The target is a bacterial transcriptional regulator of the MarR family. The site is mostly helical and combines a hydrophobic patch with several acidic residues and a pair of neighbouring arginines.

Target sequence: MDIDYDTGYFVTRTARAFMRVAEAQLRPLGLGVAHIPVLVCLAEEGALTQTEIAQRTHVEQPTAAALLQRMDRAGLIERSPDPRDRRATRIRLSARAEKLLPRALELLGQSNDEATAGLSSKEIETLHGLLRRALANLAAMTDEQS

Starting antibody Fv: VH: QVQLQESGPGLVKPSETLSLTCTVSGFYIGIFDLHWVRQAPGKGLEWLGVISGSGRTFYNTPFTSRLTISVDTSKNQFSLKLSSVTAADTAVYYCARANDETLRHWGQGTLVTVSS VL: EIVLTQSPDFQSVTPKEKVTITCRASQEVANYLHWYQQKPDQSPKLLIKHASQLLSGIPSRFSGSGSGTDFTLTINSLEAEDAATYYCQQYYDKPWTFGQGTKLEIK

This is the structural model for those sequences.
């Protein structure tokens, strides 16, 4: 009954360890873990507004704004006027980010394979299913207003 | 840009093994899941199974004894083998690459007919 | 396995009308449901992911809603090019499953 060993504790500690490894792998590319969801979202969706990016990456608007500002300064995104509203902006990948993203994803995949080494395919499938169900319960607890 | 192309014999005799290849271009395959889906003529979509870039598989229950999905990363190719086929296995076979658990990129499909 | 039942199986519709297609899951799938469009002799095309997220390049007349067991795809003002078969697909648990499909035809 020690709260330090509950499901939330193990999930949180595991996530932090994944992030530390991923940050180390991405650093030589000039990337951070926080960039990846945004980069993938833009690679798949094309140009998006800040609000759309925040929604798709599940972050609060102020957090998304700060992150996008840092990514802009790092040359990872480009802004353009929204065709329907000149005061609004659309954000897309820069050419530099388009070149970096495949390598970044490859490194993260290799790290994931190493982290799950020794787990069987059945064990991994079970883990994913359990985490998916827990995420749905947590989303219902916080997403009741939506 | 990601492209997938299915290839293999269009005609297979009953009781033999159906063998298909999915060639992927425009992206590295080692970090994405590759799914196989089929569609019998005039029917709906049927999920067959998945393989990760590292070679881990999950097969749909009716196919666990007959289906083998494999990957050759040096050739950017995935393979499907379905043994002991019957006329019920006549279908268009698709490969599809998943990203974030979505089947966003599909091959054009290849028809395989099982007939004497 | 999770069974998805779509309604209707087919519908003949007039351009500009609103079309609603439903998908009912045999058990809880949260928001882990996609919608695909398939035109004759073509591969399926992803329209909506995660129940309600419209993909870039998909016309805004398409929308998705629902969670849990009941899901809806809506086409607010049907265009002739929307004549196709539509499939829901759950990814909550493996094996992944598709609905039986809904065929839309233009009158």
């Amino acid at each position: 009954m020690d709260i330090d060993y509950d499901t939330g504790y193990f999930v949180t500690r595991t996530a932090r360890a994944f992030m530390r490894v991923a940050e180390a792998q991405l650093r030589p590319l000039g990337l951070g873990v926080a960039h990846i969801p945004v980069l993938v979202c833009l690679a798949e969706e094309g140009a998006l507004t800040q609000t759309e990016i925040a929604q798709r990456t599940h972050v609060e608007q102020p957090t998304a704004a700060a992150l996008l500002q840092r990514m802009d300064r790092a040359g990872l995104i480009e802004r353009s006027p929204d065709p329907r509203d000149r005061r609004a902006t659309r954000i897309r990948l820069s050419a530099r980010a388009e070149k970096l993203l495949p390598r970044a994803l490859e490194l993260l995949g290799q790290s994931n394979d190493e982290a799950t080494a020794g787990l069987s395919s059945k064990e991994i499938e079970t883990l994913h299913g359990l985490l998916r169900r827990a995420l749905a319960n947590l989303a219902a607890m916080t997403d009741e207003q939506s | 840009q990601v492209q997938l192309q299915e290839s293999g014999p269009g005609l297979v005799k009953p009781s033999e093994t159906l063998s298909l290849t999915c060639t992927v271009s425009g992206f590295y395959i080692g970090i994405f899941d590759l799914h196989w889906v089929r569609q019998a003529p005039g029917k709906g979509l049927e999920w067959l199974g998945v393989i990760s870039g590292s070679g881990r598989t999950f097969y749909n229950t009716p196919f666990t004894s007959r289906l083998t999905i494999s990957v050759d990363t040096s050739k950017n190719q995935f393979s499907l083998k379905l043994s002991s086929v019957t006329a019920a296995d006549t279908a268009v076979y698709y490969c599809a690459r998943a990203n974030d658990e979505t089947l966003r990129h599909w091959g054009q499909g290849t028809l395989v007919t099982v007939s004497s | 396995e999770i069974v998805l039942t779509q309604s209707p199986d087919f519908q003949s519709v007039t351009p500009k009308e609103k079309v609603t297609i439903t998908c009912r899951a045999s058990q809880e799938v949260a928001n882990y449901l996609h919608w695909y469009q398939q035109k004759p002799d073509q591969s399926p095309k992803l329209l909506i992911k995660h129940a309600s997220q419209l993909l870039s390049g998909i016309p805004s007349r398409f929308s998705g809603s629902g969670s849990g067991t009941d899901f809806t795809l809506t086409i607010n003002s049907l265009e002739a090019e929307d004549a196709a078969t539509y499939y829901c697909q759950q990814y909550y648990d493996k094996p992944w499953t598709f609905g039986q499909g809904t065929k839309l035809e233009i009158k």

The structures and outcomes here all come from prediction, with no affinity measured. Numbering is sequential along each chain rather than by an antibody scheme, and residues without a heavy-chain or light-chain label belong to the target.

## Candidate 1

Q: Heavy-chain F32 grazes target L105, while light-chain Y92 rests against R133 and makes a backbone hydrogen bond to R132. Does heavy-chain F32I with light-chain Y92K favour binding or disfavour it?

A: It strongly disfavours it, by prediction. No reliable pose emerges. A lysine beside two arginines may be repelled, but either swap could be responsible.

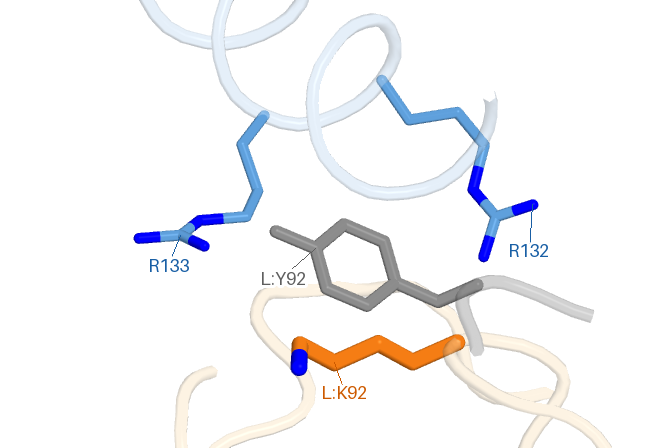
Light-chain Y92K beside R132 and R133, with the old side chain gray, the new one orange and target residues blue. Here and below, any dashes link polar atoms that lie close in one sampled model; the discussion ignores those that don't recur across predictions.

## Candidate 2

Q: Light-chain Y32 lies against target R132. With light-chain Y32L, would the binder hold on more firmly?

A: No, less firmly, the prediction says. The pose is too uncertain to read, but leucine may be a poor substitute for a flat ring against arginine.

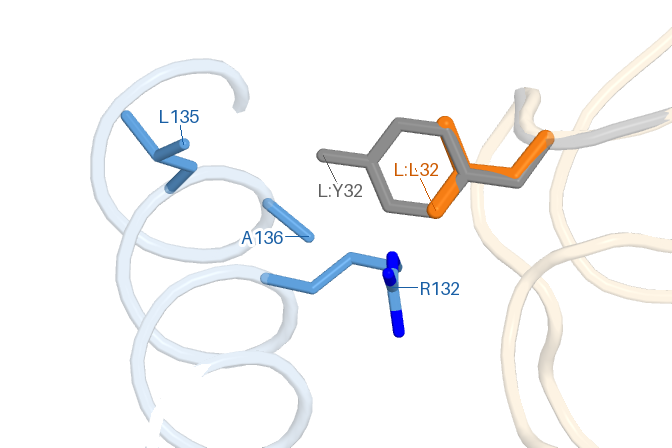
Light-chain Y32L, laid onto the earlier pose, near target R132, L135 and A136.

## Candidate 3

Q: Heavy-chain Y28 touches target P102, and light-chain Y91 just brushes R132. Should we expect heavy-chain Y28F with light-chain Y91L to keep, gain or lose binding?

A: It is likely to keep it, and the start remains the current lead. Heavy-chain F28 meets P102 and E106, and light-chain L91 makes a backbone hydrogen bond to R132. Neither tyrosine hydroxyl seems essential.

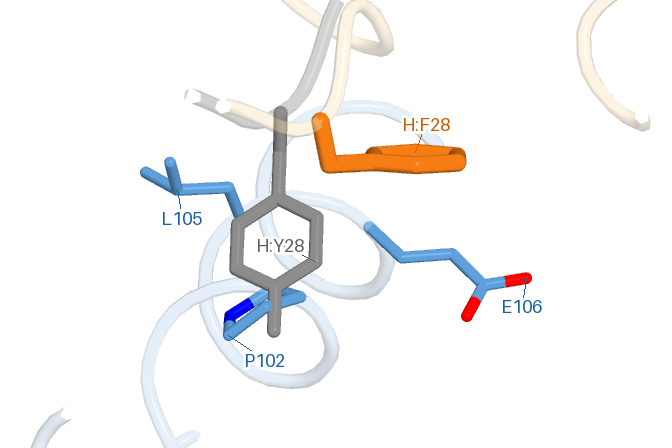
Heavy-chain Y28F near target P102, L105 and E106, with the old binder laid onto the new pose.

## Candidate 4

Q: Heavy-chain Y28 sits on target P102, while heavy-chain S54 hardly reaches D113. Do heavy-chain Y28M and S54R favour binding or disfavour it?

A: They favour predicted binding, and this becomes the current lead. Heavy-chain M28 keeps the P102 contact, while heavy-chain R54 lies over G109 and forms a salt bridge with D113. The pose shifts, and heavy-chain F27 leaves L105. The new charge pair is a plausible cause, though the swaps are not tested separately.

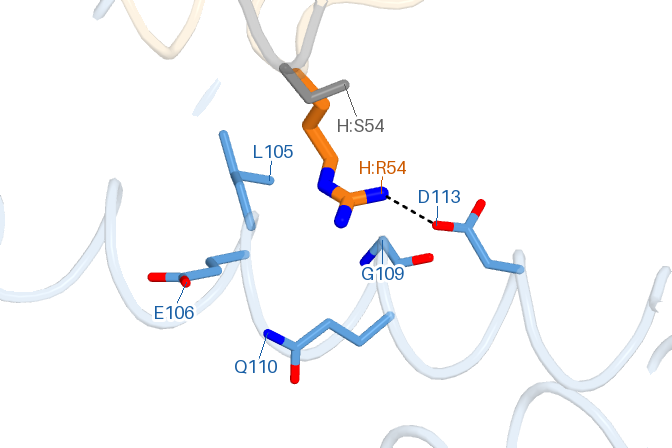
Heavy-chain S54R near target E106, G109 and D113, with the old binder laid onto the new pose.

## Candidate 5

Q: Heavy-chain R54 contacts target G109 and D113, and light-chain Y32 covers R132 and A136. Would heavy-chain R54K with light-chain Y32P give a firmer hold?

A: No, the computed hold is far weaker, and no dependable pose is found. Lysine keeps the charge but shortens the reach, while proline removes the aromatic ring and may distort the loop. Either could hurt.

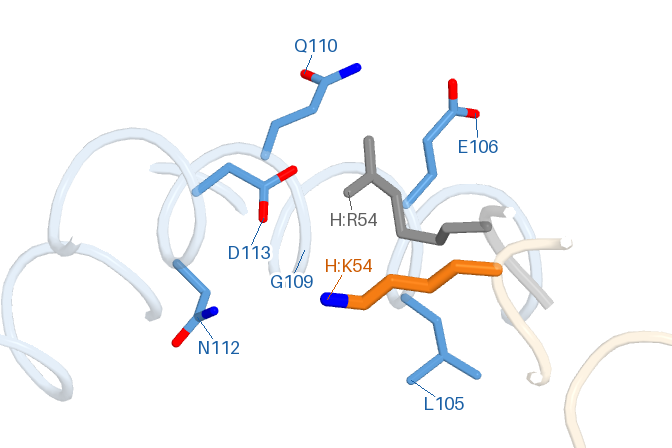
Heavy-chain R54K near target E106, G109 and D113.

## Candidate 6

Q: Light-chain Y92 leans on target R133 and has a backbone hydrogen bond to R132. Is light-chain Y92L expected to keep, gain or lose binding?

A: It is likely to gain binding, and the swap joins the current lead. Leucine retains both contacts and also presses against R132, while heavy-chain R56 gains a salt bridge to D113. A branched hydrophobic side chain may fit the arginines' carbon stems better than the ring does.

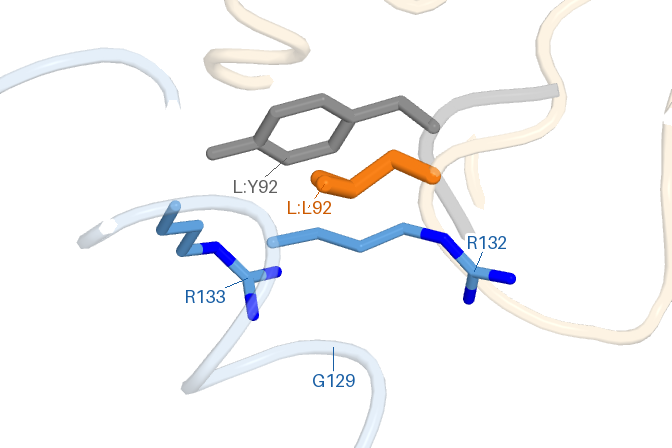
Light-chain Y92L beside target G129, R132 and R133.

## Candidate 7

Q: Heavy-chain F58 and light-chain K94 both touch target E125, the lysine forming a salt bridge. Does heavy-chain F58K with light-chain K94Y favour binding or disfavour it?

A: It disfavours it in the model. Heavy-chain K58 takes over the bridge, but light-chain Y94 finds no lasting contact. Light-chain L92 loses its hydrogen bond to R132, although heavy-chain R104 pairs with E45. Supplying the charge from the other chain apparently cannot replace the original arrangement.

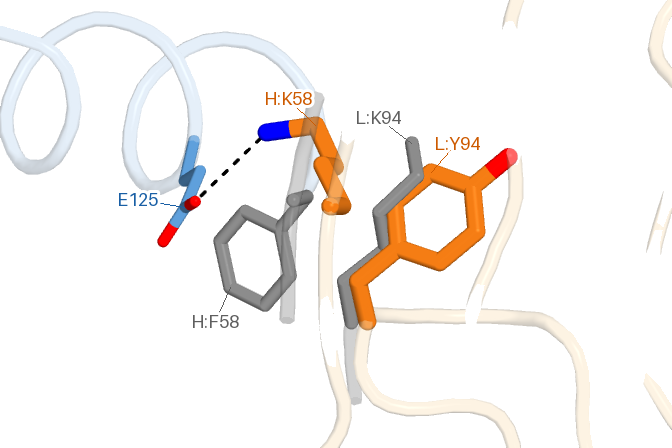
Heavy-chain F58K and light-chain K94Y around target E125.

## Candidate 8

Q: Heavy-chain N99 rests on target E44 and hydrogen-bonds to its backbone and to E45, while light-chain Y91 skims R132. Would heavy-chain N99A with light-chain Y91S tighten the grip?

A: No, the predicted grip loosens. Heavy-chain A99 still touches E44 but makes neither bond, and light-chain S91 stays marginal. Heavy-chain D100 and light-chain Y32 also lose hydrogen bonds. The missing amide is a reasonable suspect, though the smaller light-chain residue may contribute.

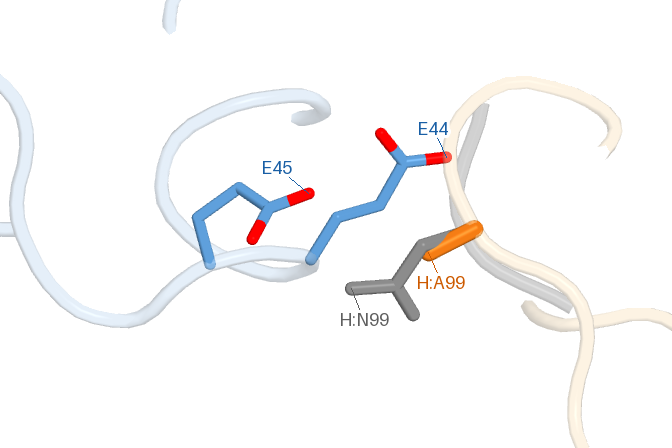
Heavy-chain N99A beside target E44 and E45.

## Candidate 9

Q: Light-chain Y32 lies along target R132 and hydrogen-bonds to its backbone, and light-chain K94 pairs with E125. Should light-chain Y32F and K94A keep, gain or lose binding?

A: They are expected to lose binding. Phenylalanine touches R132 and A136, and alanine touches E125, but the hydrogen bond and the lysine's salt bridge are gone. Heavy-chain R56 picks up E125, while heavy-chain I31 leaves L101 and P102. Either lost polar contact could matter.

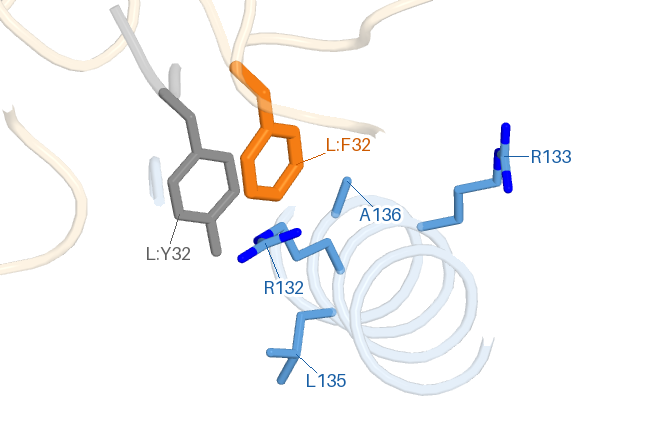
Light-chain Y32F near target R132 and A136.

## Candidate 10

Q: Heavy-chain R54 now crosses target G109 and bridges both E106 and D113, while light-chain A30 scarcely meets A136. Does heavy-chain R54G with light-chain A30L favour binding or disfavour it?

A: It disfavours computed binding. Glycine makes no stable contact. Light-chain L30 reaches R133, but light-chain L92 leaves it, and two hydrogen bonds to R132 disappear. The lost salt bridges probably matter, though the added leucine may also disturb its neighbours.

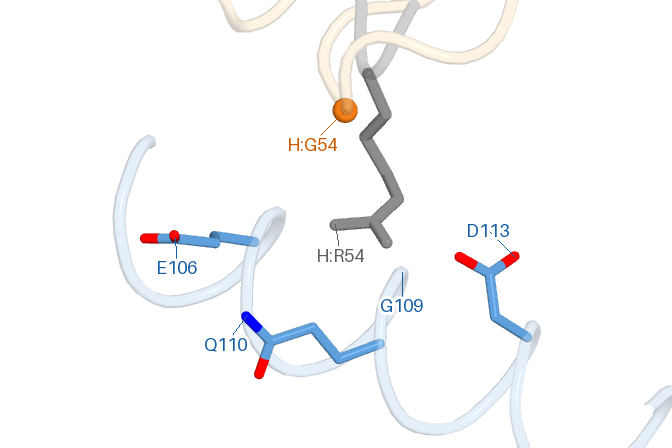
Heavy-chain R54G near target E106, G109 and D113.

## Candidate 11

Q: Light-chain L92 nestles against target R132 and R133, with a backbone hydrogen bond to the former. With light-chain L92E, would the binder hold more firmly?

A: No, far less firmly, by prediction. Glutamate does form a salt bridge with R133, but leucine's contacts go, and heavy-chain N99 and D100 lose contacts with E44. Hydrophobic fit seems to be worth more here than complementary charge.

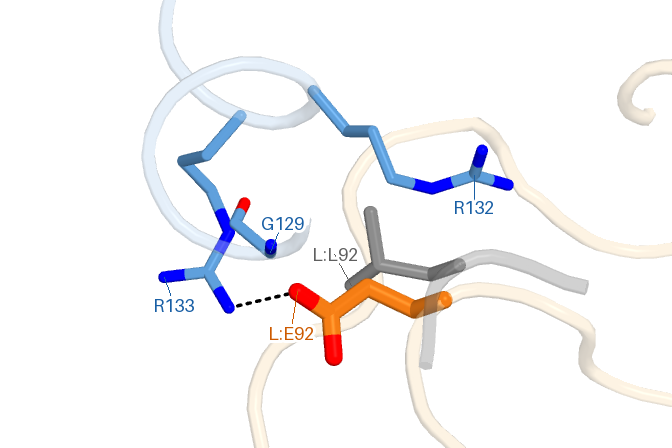
Light-chain L92E beside target G129, R132 and R133.

## Candidate 12

Q: Heavy-chain E101 forms a salt bridge with target R132. Do we expect heavy-chain E101A to keep, gain or lose binding?

A: It is likely to lose binding. Alanine has no persistent partner, and heavy-chain I31 slips off L101 and P102. A new bridge from heavy-chain R104 to E45 does not compensate, suggesting that the charge pair with R132 helps anchor the interface.

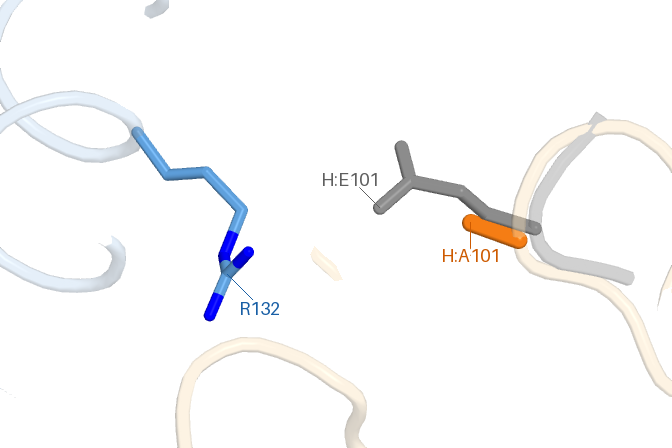
Heavy-chain E101A beside target R132.

## Candidate 13

Q: Heavy-chain R54 spans target G109, pairs with E106 and D113, and hydrogen-bonds to the E106 backbone. Does heavy-chain R54Y favour binding or disfavour it?

A: It is predicted to disfavour it. Tyrosine keeps only the G109 contact, and light-chain L92 loses its hydrogen bond to R132. This lone swap suggests that bulk cannot replace arginine's charge and hydrogen bonding between two acids.

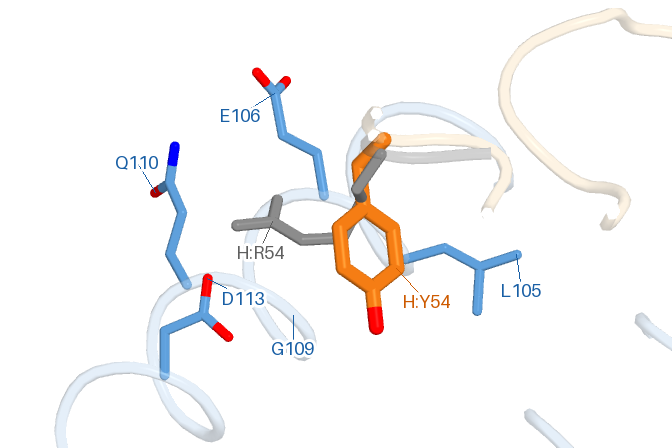
Heavy-chain R54Y near target E106, G109 and D113.

## Candidate 14

Q: Heavy-chain M28 touches target P102, and light-chain D93 forms a salt bridge with R133. Would heavy-chain M28Y with light-chain D93M make the hold firmer?

A: Yes, the modelled hold is firmer, and both swaps enter the current lead. The restored tyrosine sits on P102, while light-chain M93 trades the bridge for contact with E125. Heavy-chain R104 pairs with E45, light-chain E28 meets R133, and light-chain H50 meets S146. These wider contacts may explain the gain, which neither swap can claim alone.

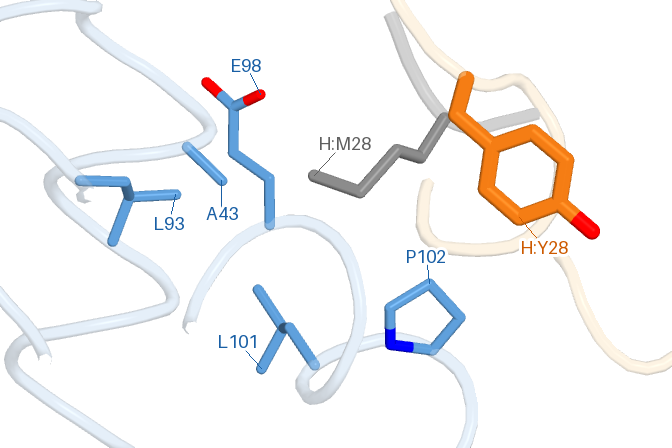
Heavy-chain M28Y near target L101 and P102.

## Candidate 15

Q: Light-chain Y32 still rests on target R132 and bonds to its backbone. In this lead, is light-chain Y32L expected to keep, gain or lose binding?

A: It is likely to lose binding, as it did earlier. Leucine touches R132 without the hydrogen bond, and light-chain L92 loses its own bond there. Every candidate replacing this tyrosine fares worse, suggesting a role for its hydroxyl-bearing ring.

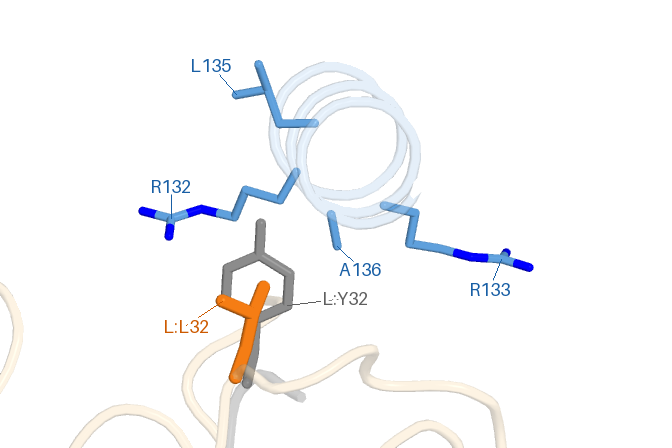
Light-chain Y32L near target R132, R133 and A136.

## Candidate 16

Q: Heavy-chain I31 covers target L101, P102 and L105, and light-chain M93 touches E125. Does heavy-chain I31M with light-chain M93T favour binding or disfavour it?

A: Neither, it seems from the prediction, so the current lead stands. Heavy-chain M31 covers the same patch, and light-chain T93 hydrogen-bonds to E125. Both positions may tolerate some variety, unless opposing effects cancel.

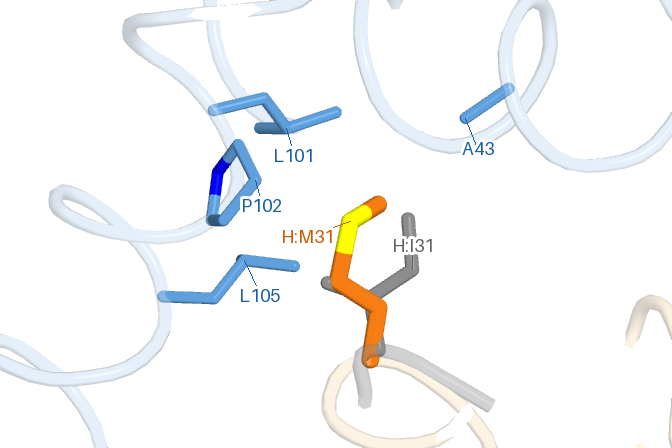
Heavy-chain I31M beside target L101, P102 and L105.

## What the target wants

Candidate 14 is the best overall, with a confidently modelled interface and far better predicted binding than the start. It carries heavy-chain S54R and light-chain Y92L and D93M.

Its sequence: VH: QVQLQESGPGLVKPSETLSLTCTVSGFYIGIFDLHWVRQAPGKGLEWLGVISGRGRTFYNTPFTSRLTISVDTSKNQFSLKLSSVTAADTAVYYCARANDETLRHWGQGTLVTVSS VL: EIVLTQSPDFQSVTPKEKVTITCRASQEVANYLHWYQQKPDQSPKLLIKHASQLLSGIPSRFSGSGSGTDFTLTINSLEAEDAATYYCQQYLMKPWTFGQGTKLEIK

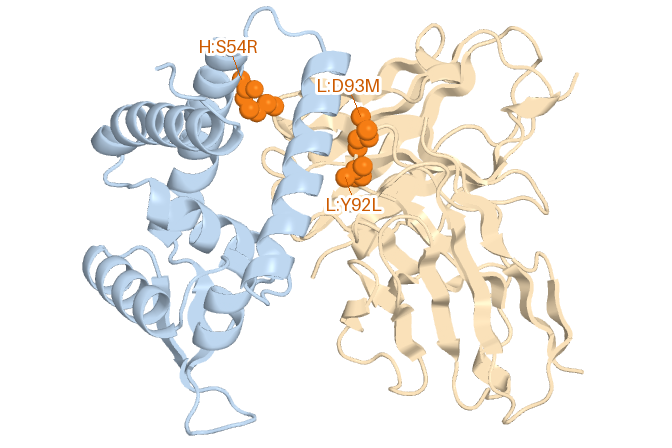
The final complex, with the target pale blue, the binder pale orange and side chains that differ from the start as orange spheres.

Around target R132 and R133, the predictions favour tyrosine at light-chain 32, leucine at light-chain 92 and glutamate at heavy-chain 101, which supply hydrogen bonding, hydrophobic fit and opposite charge. Between E106 and D113, they favour arginine at heavy-chain 54.

Paired swaps give less direct support for lysine at light-chain 94 and phenylalanine at heavy-chain 58 against E125, an uncharged residue at light-chain 93, and asparagine at heavy-chain 99 beside E44 and E45. The patch around P102 accepts several largely hydrophobic side chains at heavy-chain 28 and 31.

The predictions argue against putting a charge at light-chain 92, replacing the tyrosine at light-chain 32, or trimming the polar anchors to alanine or glycine. Here a new salt bridge need not repay the packing and hydrogen bonds it displaces.